Interviewer: The target is a bacterial HEPN domain-containing protein: MEEKKKELALYRLKQAEETFDEAEFLLNGKKSPRAVINRIYYSMFYAVLALLIFEPYSSSKHSGVLSYFNVRFIKDGIFTTEMGEAINTAFEIRQRGDYKEYVELTSEQVEPFLEKTEKFIKEVKSYLQAKSLI

The starting nanobody, numbered sequentially along its chain, is: QVQLQESGGGLVQPGGSLRLSCAASGLTIGSAMASWYRQAPGKERELVATTIAFINLTQYADSVKGRFTISRDNAKNTVSLQMNSLKPEDTAVYYCNLRPLYTGDFEDYWGQGTQVTVSS

A model of the two together, with the target as the first chain:
Amino acid sequence: MEEKKKELALYRLKQAEETFDEAEFLLNGKKSPRAVINRIYYSMFYAVLALLIFEPYSSSKHSGVLSYFNVRFIKDGIFTTEMGEAINTAFEIRQRGDYKEYVELTSEQVEPFLEKTEKFIKEVKSYLQAKSLI
Amino acid sequence: QVQLQESGGGLVQPGGSLRLSCAASGLTIGSAMASWYRQAPGKERELVATTIAFINLTQYADSVKGRFTISRDNAKNTVSLQMNSLKPEDTAVYYCNLRPLYTGDFEDYWGQGTQVTVSS
Repeated sequence: MEEKKKELALYRLKQAEETFDEAEFLLNGKKSPRAVINRIYYSMFYAVLALLIFEPYSSSKHSGVLSYFNVRFIKDGIFTTEMGEAINTAFEIRQRGDYKEYVELTSEQVEPFLEKTEKFIKEVKSYLQAKSLI
Repeated sequence: QVQLQESGGGLVQPGGSLRLSCAASGLTIGSAMASWYRQAPGKERELVATTIAFINLTQYADSVKGRFTISRDNAKNTVSLQMNSLKPEDTAVYYCNLRPLYTGDFEDYWGQGTQVTVSS
């Protein structure tokens, strides 16, 4: 039971890290800032999925996953408000790009986001390690 | 119990200026996506300007670029829209919109709107 959850959490963390590498590759290749932000969002989202494996929560809807994470881990002070800002900003930009409320991005705006995303993933991983869950 | 209070609307001649302000309570503006929308009679509400401090984003509708400036004052917890070189087509009700980003509530908060009328 705990061994299966650990395996799934490690898989999700690997997804997060691979997706972050894709975001970095796209940015270094001077590809669309929207493509970079999409990978930034999913890298953090997969890290949250790893975190939620050990929580009493079972939905795959993005807004539900994020709402649970924000209440359980951000509002309660387990993770910093900067981490909440990072994933929620990425989610909002991704969502608005799919609708009439277009948000135009530049590489200068996206580049600092990569460092915050890398920190996000490392903090989630460190939390899981400190709790001996992985 | 988020409250948004808009001010600064009014009647102005073409070429004039107005400064709209949105004071927030119950919500930290520095950690929110802040936007101004406007709605003219018989038209759909349209986005005018957006700012996100977290990624230093500021964006404007094409129709207002170079004339309008969105800004924040974190000490006063206000977001403002400086509107210069106003035109009759800028006549509308202007709405402040805030969406918190630090909690992920995904709730939009709206002001009551302030009328801007640009006419000779």

Every structure and outcome here is predicted rather than measured.

What happens with the binder mutations M33K and T58I?

Designer: They are expected to make little difference, so neither is kept. In CDR1, M33 rests against target R96. K33 instead forms a salt bridge with target E92, but sits near the positive R96, which may cancel the benefit. Binder position 58 has no stable contact either way.

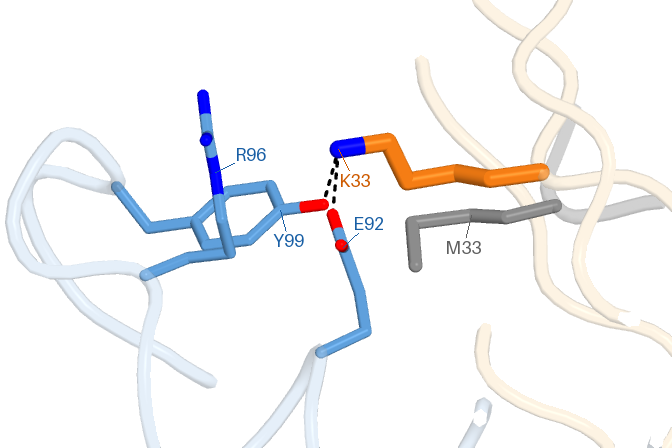
M33K is shown by target E92, R96 and Y99, with the old side chain gray, the new one orange and target residues blue. The close-ups each come from a single predicted structure, whose polar contacts are dashed; some don't hold up in repeat predictions, and the text doesn't count them.

Interviewer: What about M33E with F54L?

Designer: That pair is expected to hurt badly, and the binder can no longer be placed reliably. F54 in CDR2 normally lies across target E85, A86, T89, F113 and K116. Leucine may cover that helical surface less well, and E33 may repel target E92, but their effects can't be separated.

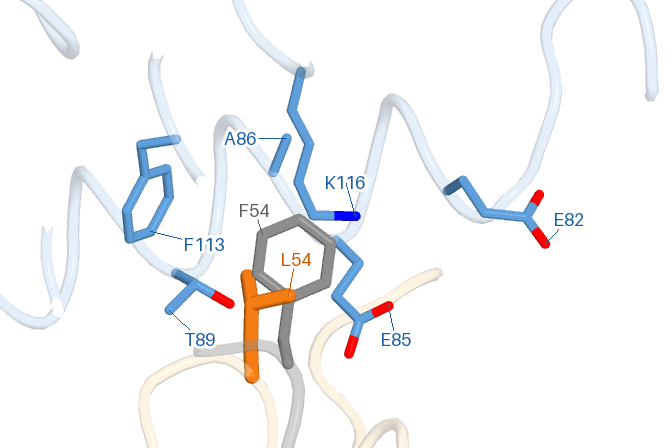
F54L is shown with target E85, A86, T89, F113 and K116.

Interviewer: And M33K alone?

Designer: No real change is expected, so the starting design stays. K33 again pairs with target E92, while binder R99 stops packing against that glutamate. One interaction may simply be traded for another.

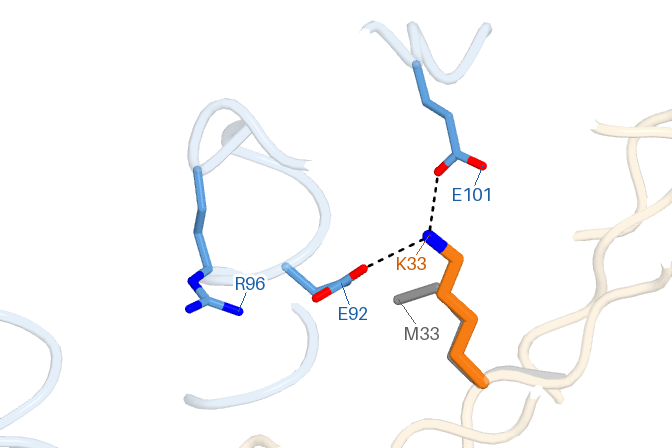
M33K appears beside target E92, R96 and E101.

Interviewer: How do Q59F and T103D fare?

Designer: They are predicted to be about neutral and aren't kept. In CDR2, Q59 touches target V103 and E104 and hydrogen-bonds to the E104 backbone. Phenylalanine cannot make that bond, but lies against target E101, Y102 and V103, perhaps an even exchange. Binder I55 loses target T89, and D103 in CDR3 stays peripheral.

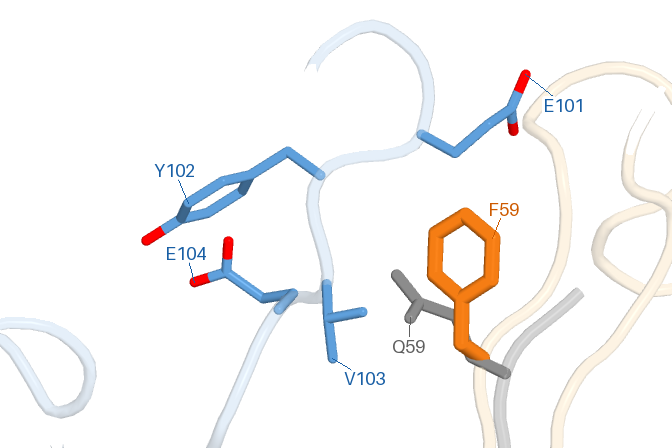
Q59F is shown with target E101, Y102, V103 and E104.

Interviewer: What does T103D do by itself?

Designer: It is expected neither to help nor to hurt, and is left out. T103 only grazes target N70 and N88, and aspartate adds just a glancing contact with target K75. Binder Y102 picks up target T81, with no evident benefit.

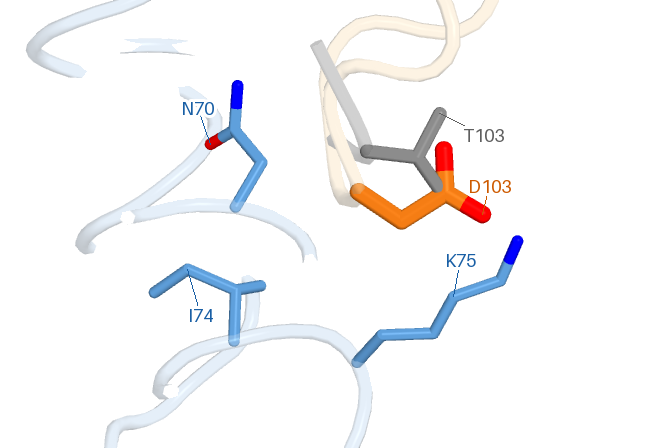
T103D appears near target N70, I74 and K75.

Interviewer: Suppose M33K and Q59F are combined?

Designer: Together they are expected to help, making this the best design so far. Where M33 touched target R96, K33 forms salt bridges with target E92 and E101 and a hydrogen bond to target Y102. F59 gives up the backbone bond and lies on target K100, E101 and E104. Binder I52 and L57 also settle against target Y102, though a few contacts elsewhere go. Neither mutation helped without the other, so they may cooperate in holding this stretch of the target.

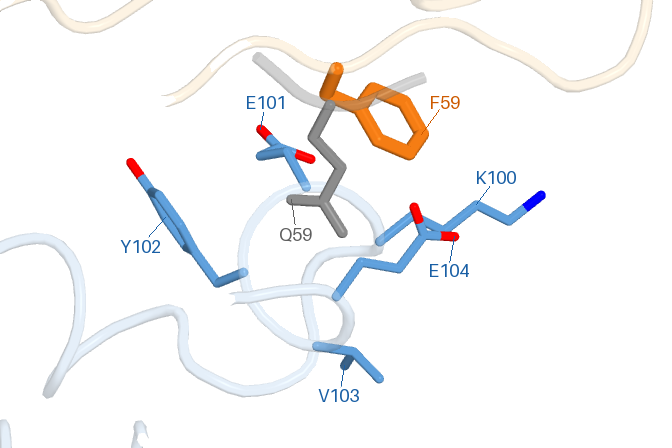
Q59F is shown along target residues K100 to E104.

Interviewer: On that background, what does I52S do?

Designer: It is expected to hurt severely, leaving no trustworthy pose. I52 in CDR2 leans on target Y102, and a small, polar serine probably cannot replace that hydrophobic support.

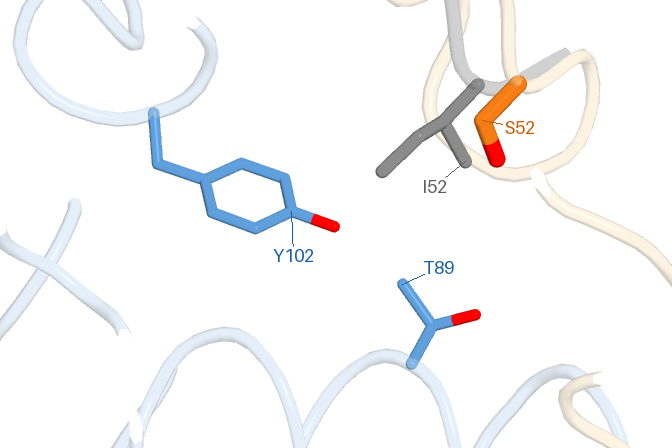
I52S appears with target T89 and Y102.

Interviewer: How about L57R with R99Q?

Designer: This variant should also hurt a great deal, and its placement is uncertain. Binder L57 had nestled against target Y102 and L105, while R99 in CDR3 paired with target E92. Putting a charge on a hydrophobic contact, losing the salt bridge, or both could be responsible.

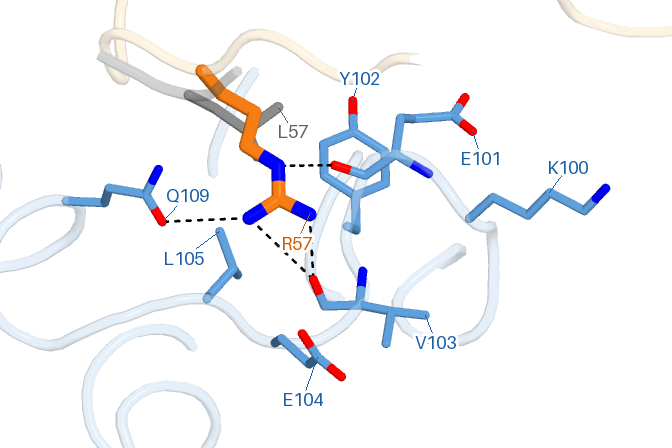
L57R is shown among target residues including Y102, L105 and Q109.

Interviewer: What comes of A32S?

Designer: It is expected to help, and joins the best design so far. Neither alanine nor serine at this CDR1 position makes lasting contact with the target. Neighbouring K33 gains packing against target E101, so the effect may be indirect, but the contacts don't really explain it.

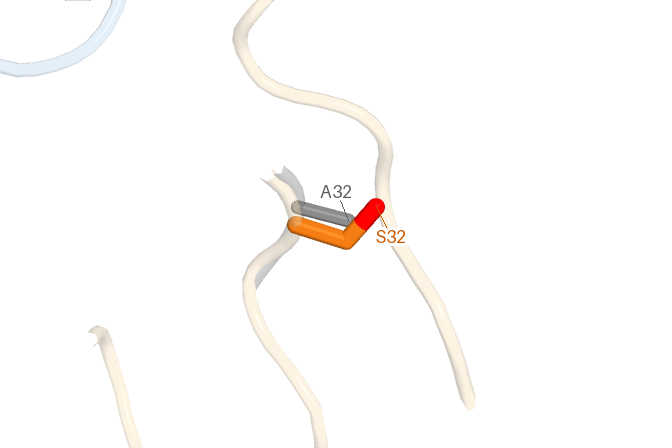
A32S is shown with no target residue close enough to draw.

Interviewer: And L101K with G104T?

Designer: Those CDR3 mutations are expected to hurt considerably. L101 had a backbone hydrogen bond to target N88 and rested on target E92, whereas K101 meets target E85. Binder position 104, formerly marginal, now engages target S67 and V71. Meanwhile, binder S31 and K33 lose their hydrogen bonds to target E85 and Y102. The binder seems to shift, gaining CDR3 contacts at CDR1's expense.

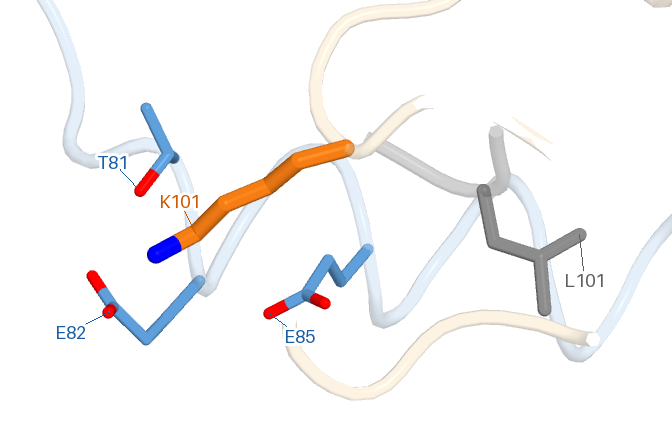
L101K is shown by target T81, E82 and E85, with the old binder laid onto the new pose.

Interviewer: What is the prediction for I55T and R99S?

Designer: They are expected to hurt sharply, and no dependable complex emerges. Binder I55 had touched target F113, and R99 had lain against target E92 and R96, forming a salt bridge with the glutamate. Smaller polar residues plausibly weaken both sites, though neither mutation is isolated.

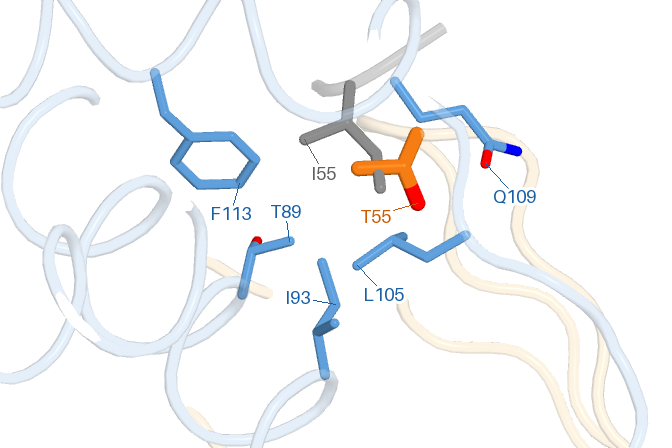
I55T appears with target T89, I93, L105, Q109 and F113.

Interviewer: What about S31I and G104D?

Designer: Expect them to hurt substantially. Isoleucine lacks the hydroxyl with which S31 can bond to target E85, and that contact disappears. D104 goes from glycine's faint contacts to a backbone hydrogen bond with target S67, while binder L101 slips from target E92 to E85. Again, a shifted interface may be part of the cost.

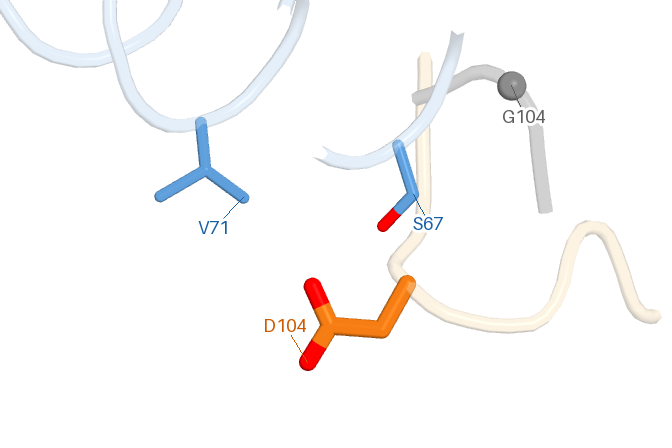
G104D is shown by target S67 and V71, with the old binder laid onto the new pose.

Interviewer: How does the variant with N56Q and L57S do?

Designer: It is predicted to hurt markedly. Binder position 56 loses its backbone hydrogen bond to target Q109, and position 57 loses its packing against target Y102 and L105. Both new residues merely brush Q109, which suggests that this part of CDR2 has loosened.

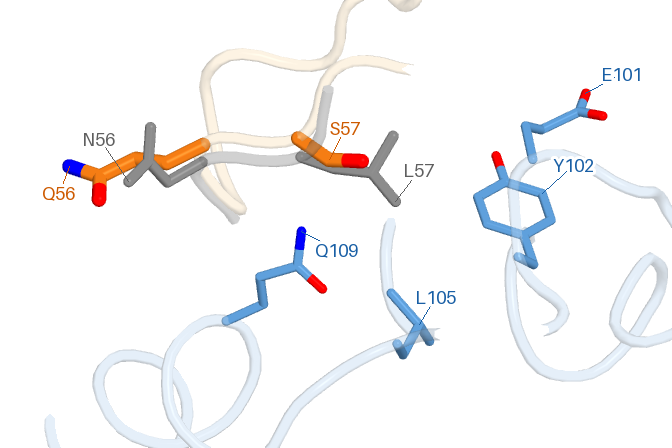
N56Q and L57S appear with target E101, Y102, L105 and Q109.

Interviewer: What if K33M and F59Q restore those two original residues?

Designer: Reverting is expected to hurt greatly. M33 touches target E92 and R96 but cannot make lysine's salt bridges. Q59 regains its bond to the target E104 backbone, yet binder I52 and L57 both leave target Y102. That supports the idea that K33 and F59 organize the surrounding contacts.

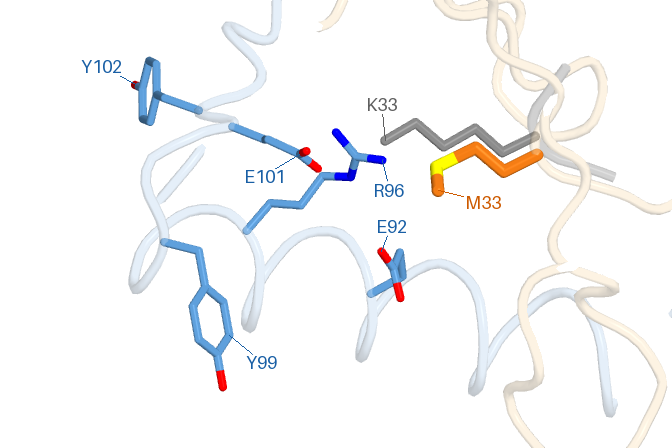
K33M is shown with target E92, R96, Y99, E101 and Y102.

Interviewer: And S31H with E107R?

Designer: This pair is expected to help, and both enter the best design so far. Like serine, H31 touches and hydrogen-bonds to target E85. Binder position 107, in CDR3, has no persistent contact before or after. A more positive binder might suit this glutamate-rich site, but the contacts don't account for the gain or show which mutation provides it.

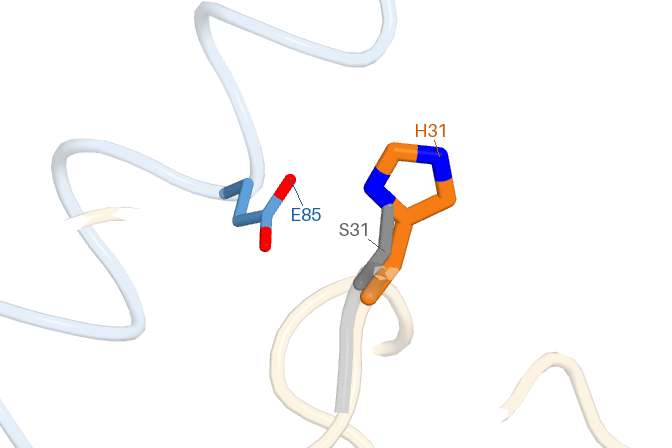
S31H appears beside target E85.

Interviewer: What follows from I52N and L101D?

Designer: They are expected to hurt heavily, with no reliable pose. Binder I52 had supported target Y102, and binder L101 had rested on target E92. Asparagine may be too polar for the first role, and aspartate may be repelled in the second.

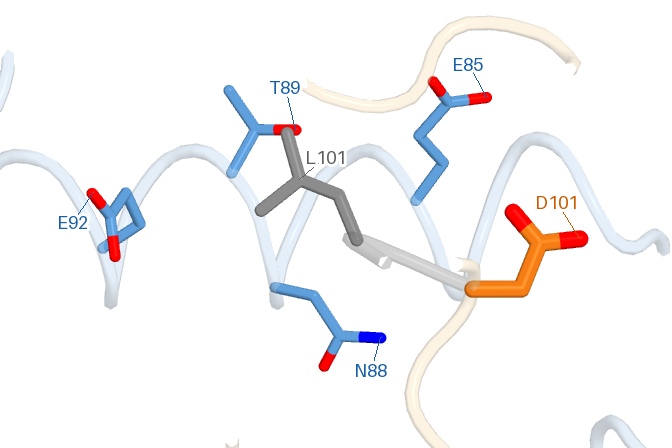
L101D is shown by target E85, N88, T89 and E92, with the variant laid onto the earlier pose.

Interviewer: How about I55R?

Designer: On its own it is expected to hurt badly, and the binder's position becomes uncertain. I55 sits against target F113, a nonpolar contact that probably cannot accommodate a long, charged arginine.

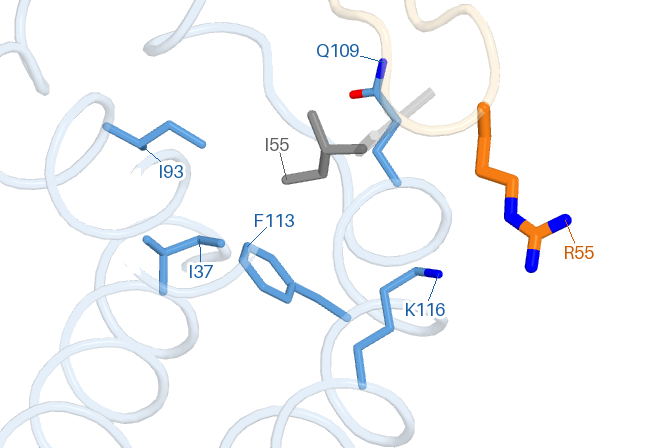
I55R is shown by target I93, Q109, F113 and K116, with the variant laid onto the earlier pose.

Interviewer: What do F54L and F59Q do together?

Designer: The prediction is that they hurt a lot. L54 keeps most of phenylalanine's partners but loses target A86. Q59 touches target Y102 in place of K100, E101 and E104, while binder I52 and L57 lose target Y102 and L105, respectively. Either aromatic ring could matter, since both go at once.

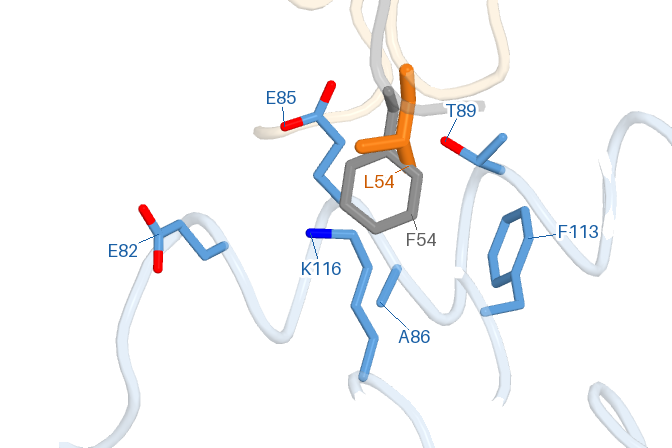
F54L appears among target E85, A86, T89, F113 and K116.

Interviewer: Which design is best overall?

Designer: The one carrying S31H, A32S, M33K, Q59F and E107R, which is predicted to be far better than the start: QVQLQESGGGLVQPGGSLRLSCAASGLTIGHSKASWYRQAPGKERELVATTIAFINLTFYADSVKGRFTISRDNAKNTVSLQMNSLKPEDTAVYYCNLRPLYTGDFRDYWGQGTQVTVSS

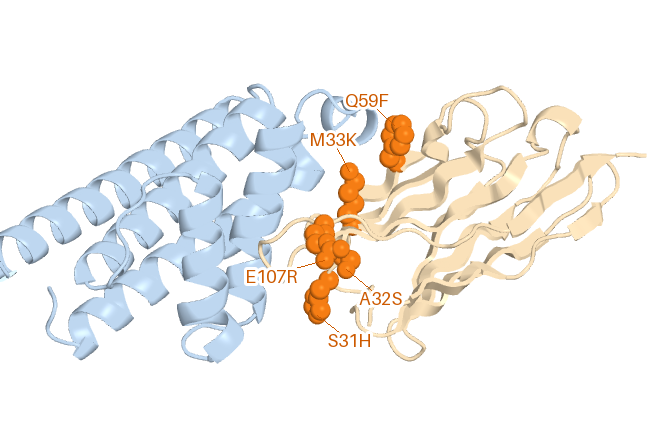
The final complex shows the target in pale blue and the binder in pale orange, with side chains that differ from the start as orange spheres.

Interviewer: So what does this target want from a binder?

Designer: The predictions favor positive and hydrogen-bonding side chains facing its glutamates. Binder K33 bridges target E92 and E101, binder R99 also pairs with E92, and binder H31 bonds to target E85. The lysine pays off alongside an aromatic F59, so mutations that look neutral apart can be worth combining.

They also favor a hydrophobic CDR2, with I52 and L57 against target Y102, and F54 and I55 against target F113. Binder N56 and L101 add backbone hydrogen bonds to target Q109 and N88. Binder F106 covers target L66, N88 and F91, though it is never varied. Binder S32 and R107 belong to the favored design without steady contacts of their own.

The predictions argue against serine at binder position 52 and arginine at 55. Less certainly, because the mutations come in pairs, they disfavor polar or charged replacements for binder L57 and L101, shrinking F54, removing the charge of R99, an acid at 33, isoleucine at 31 and larger residues in place of G104.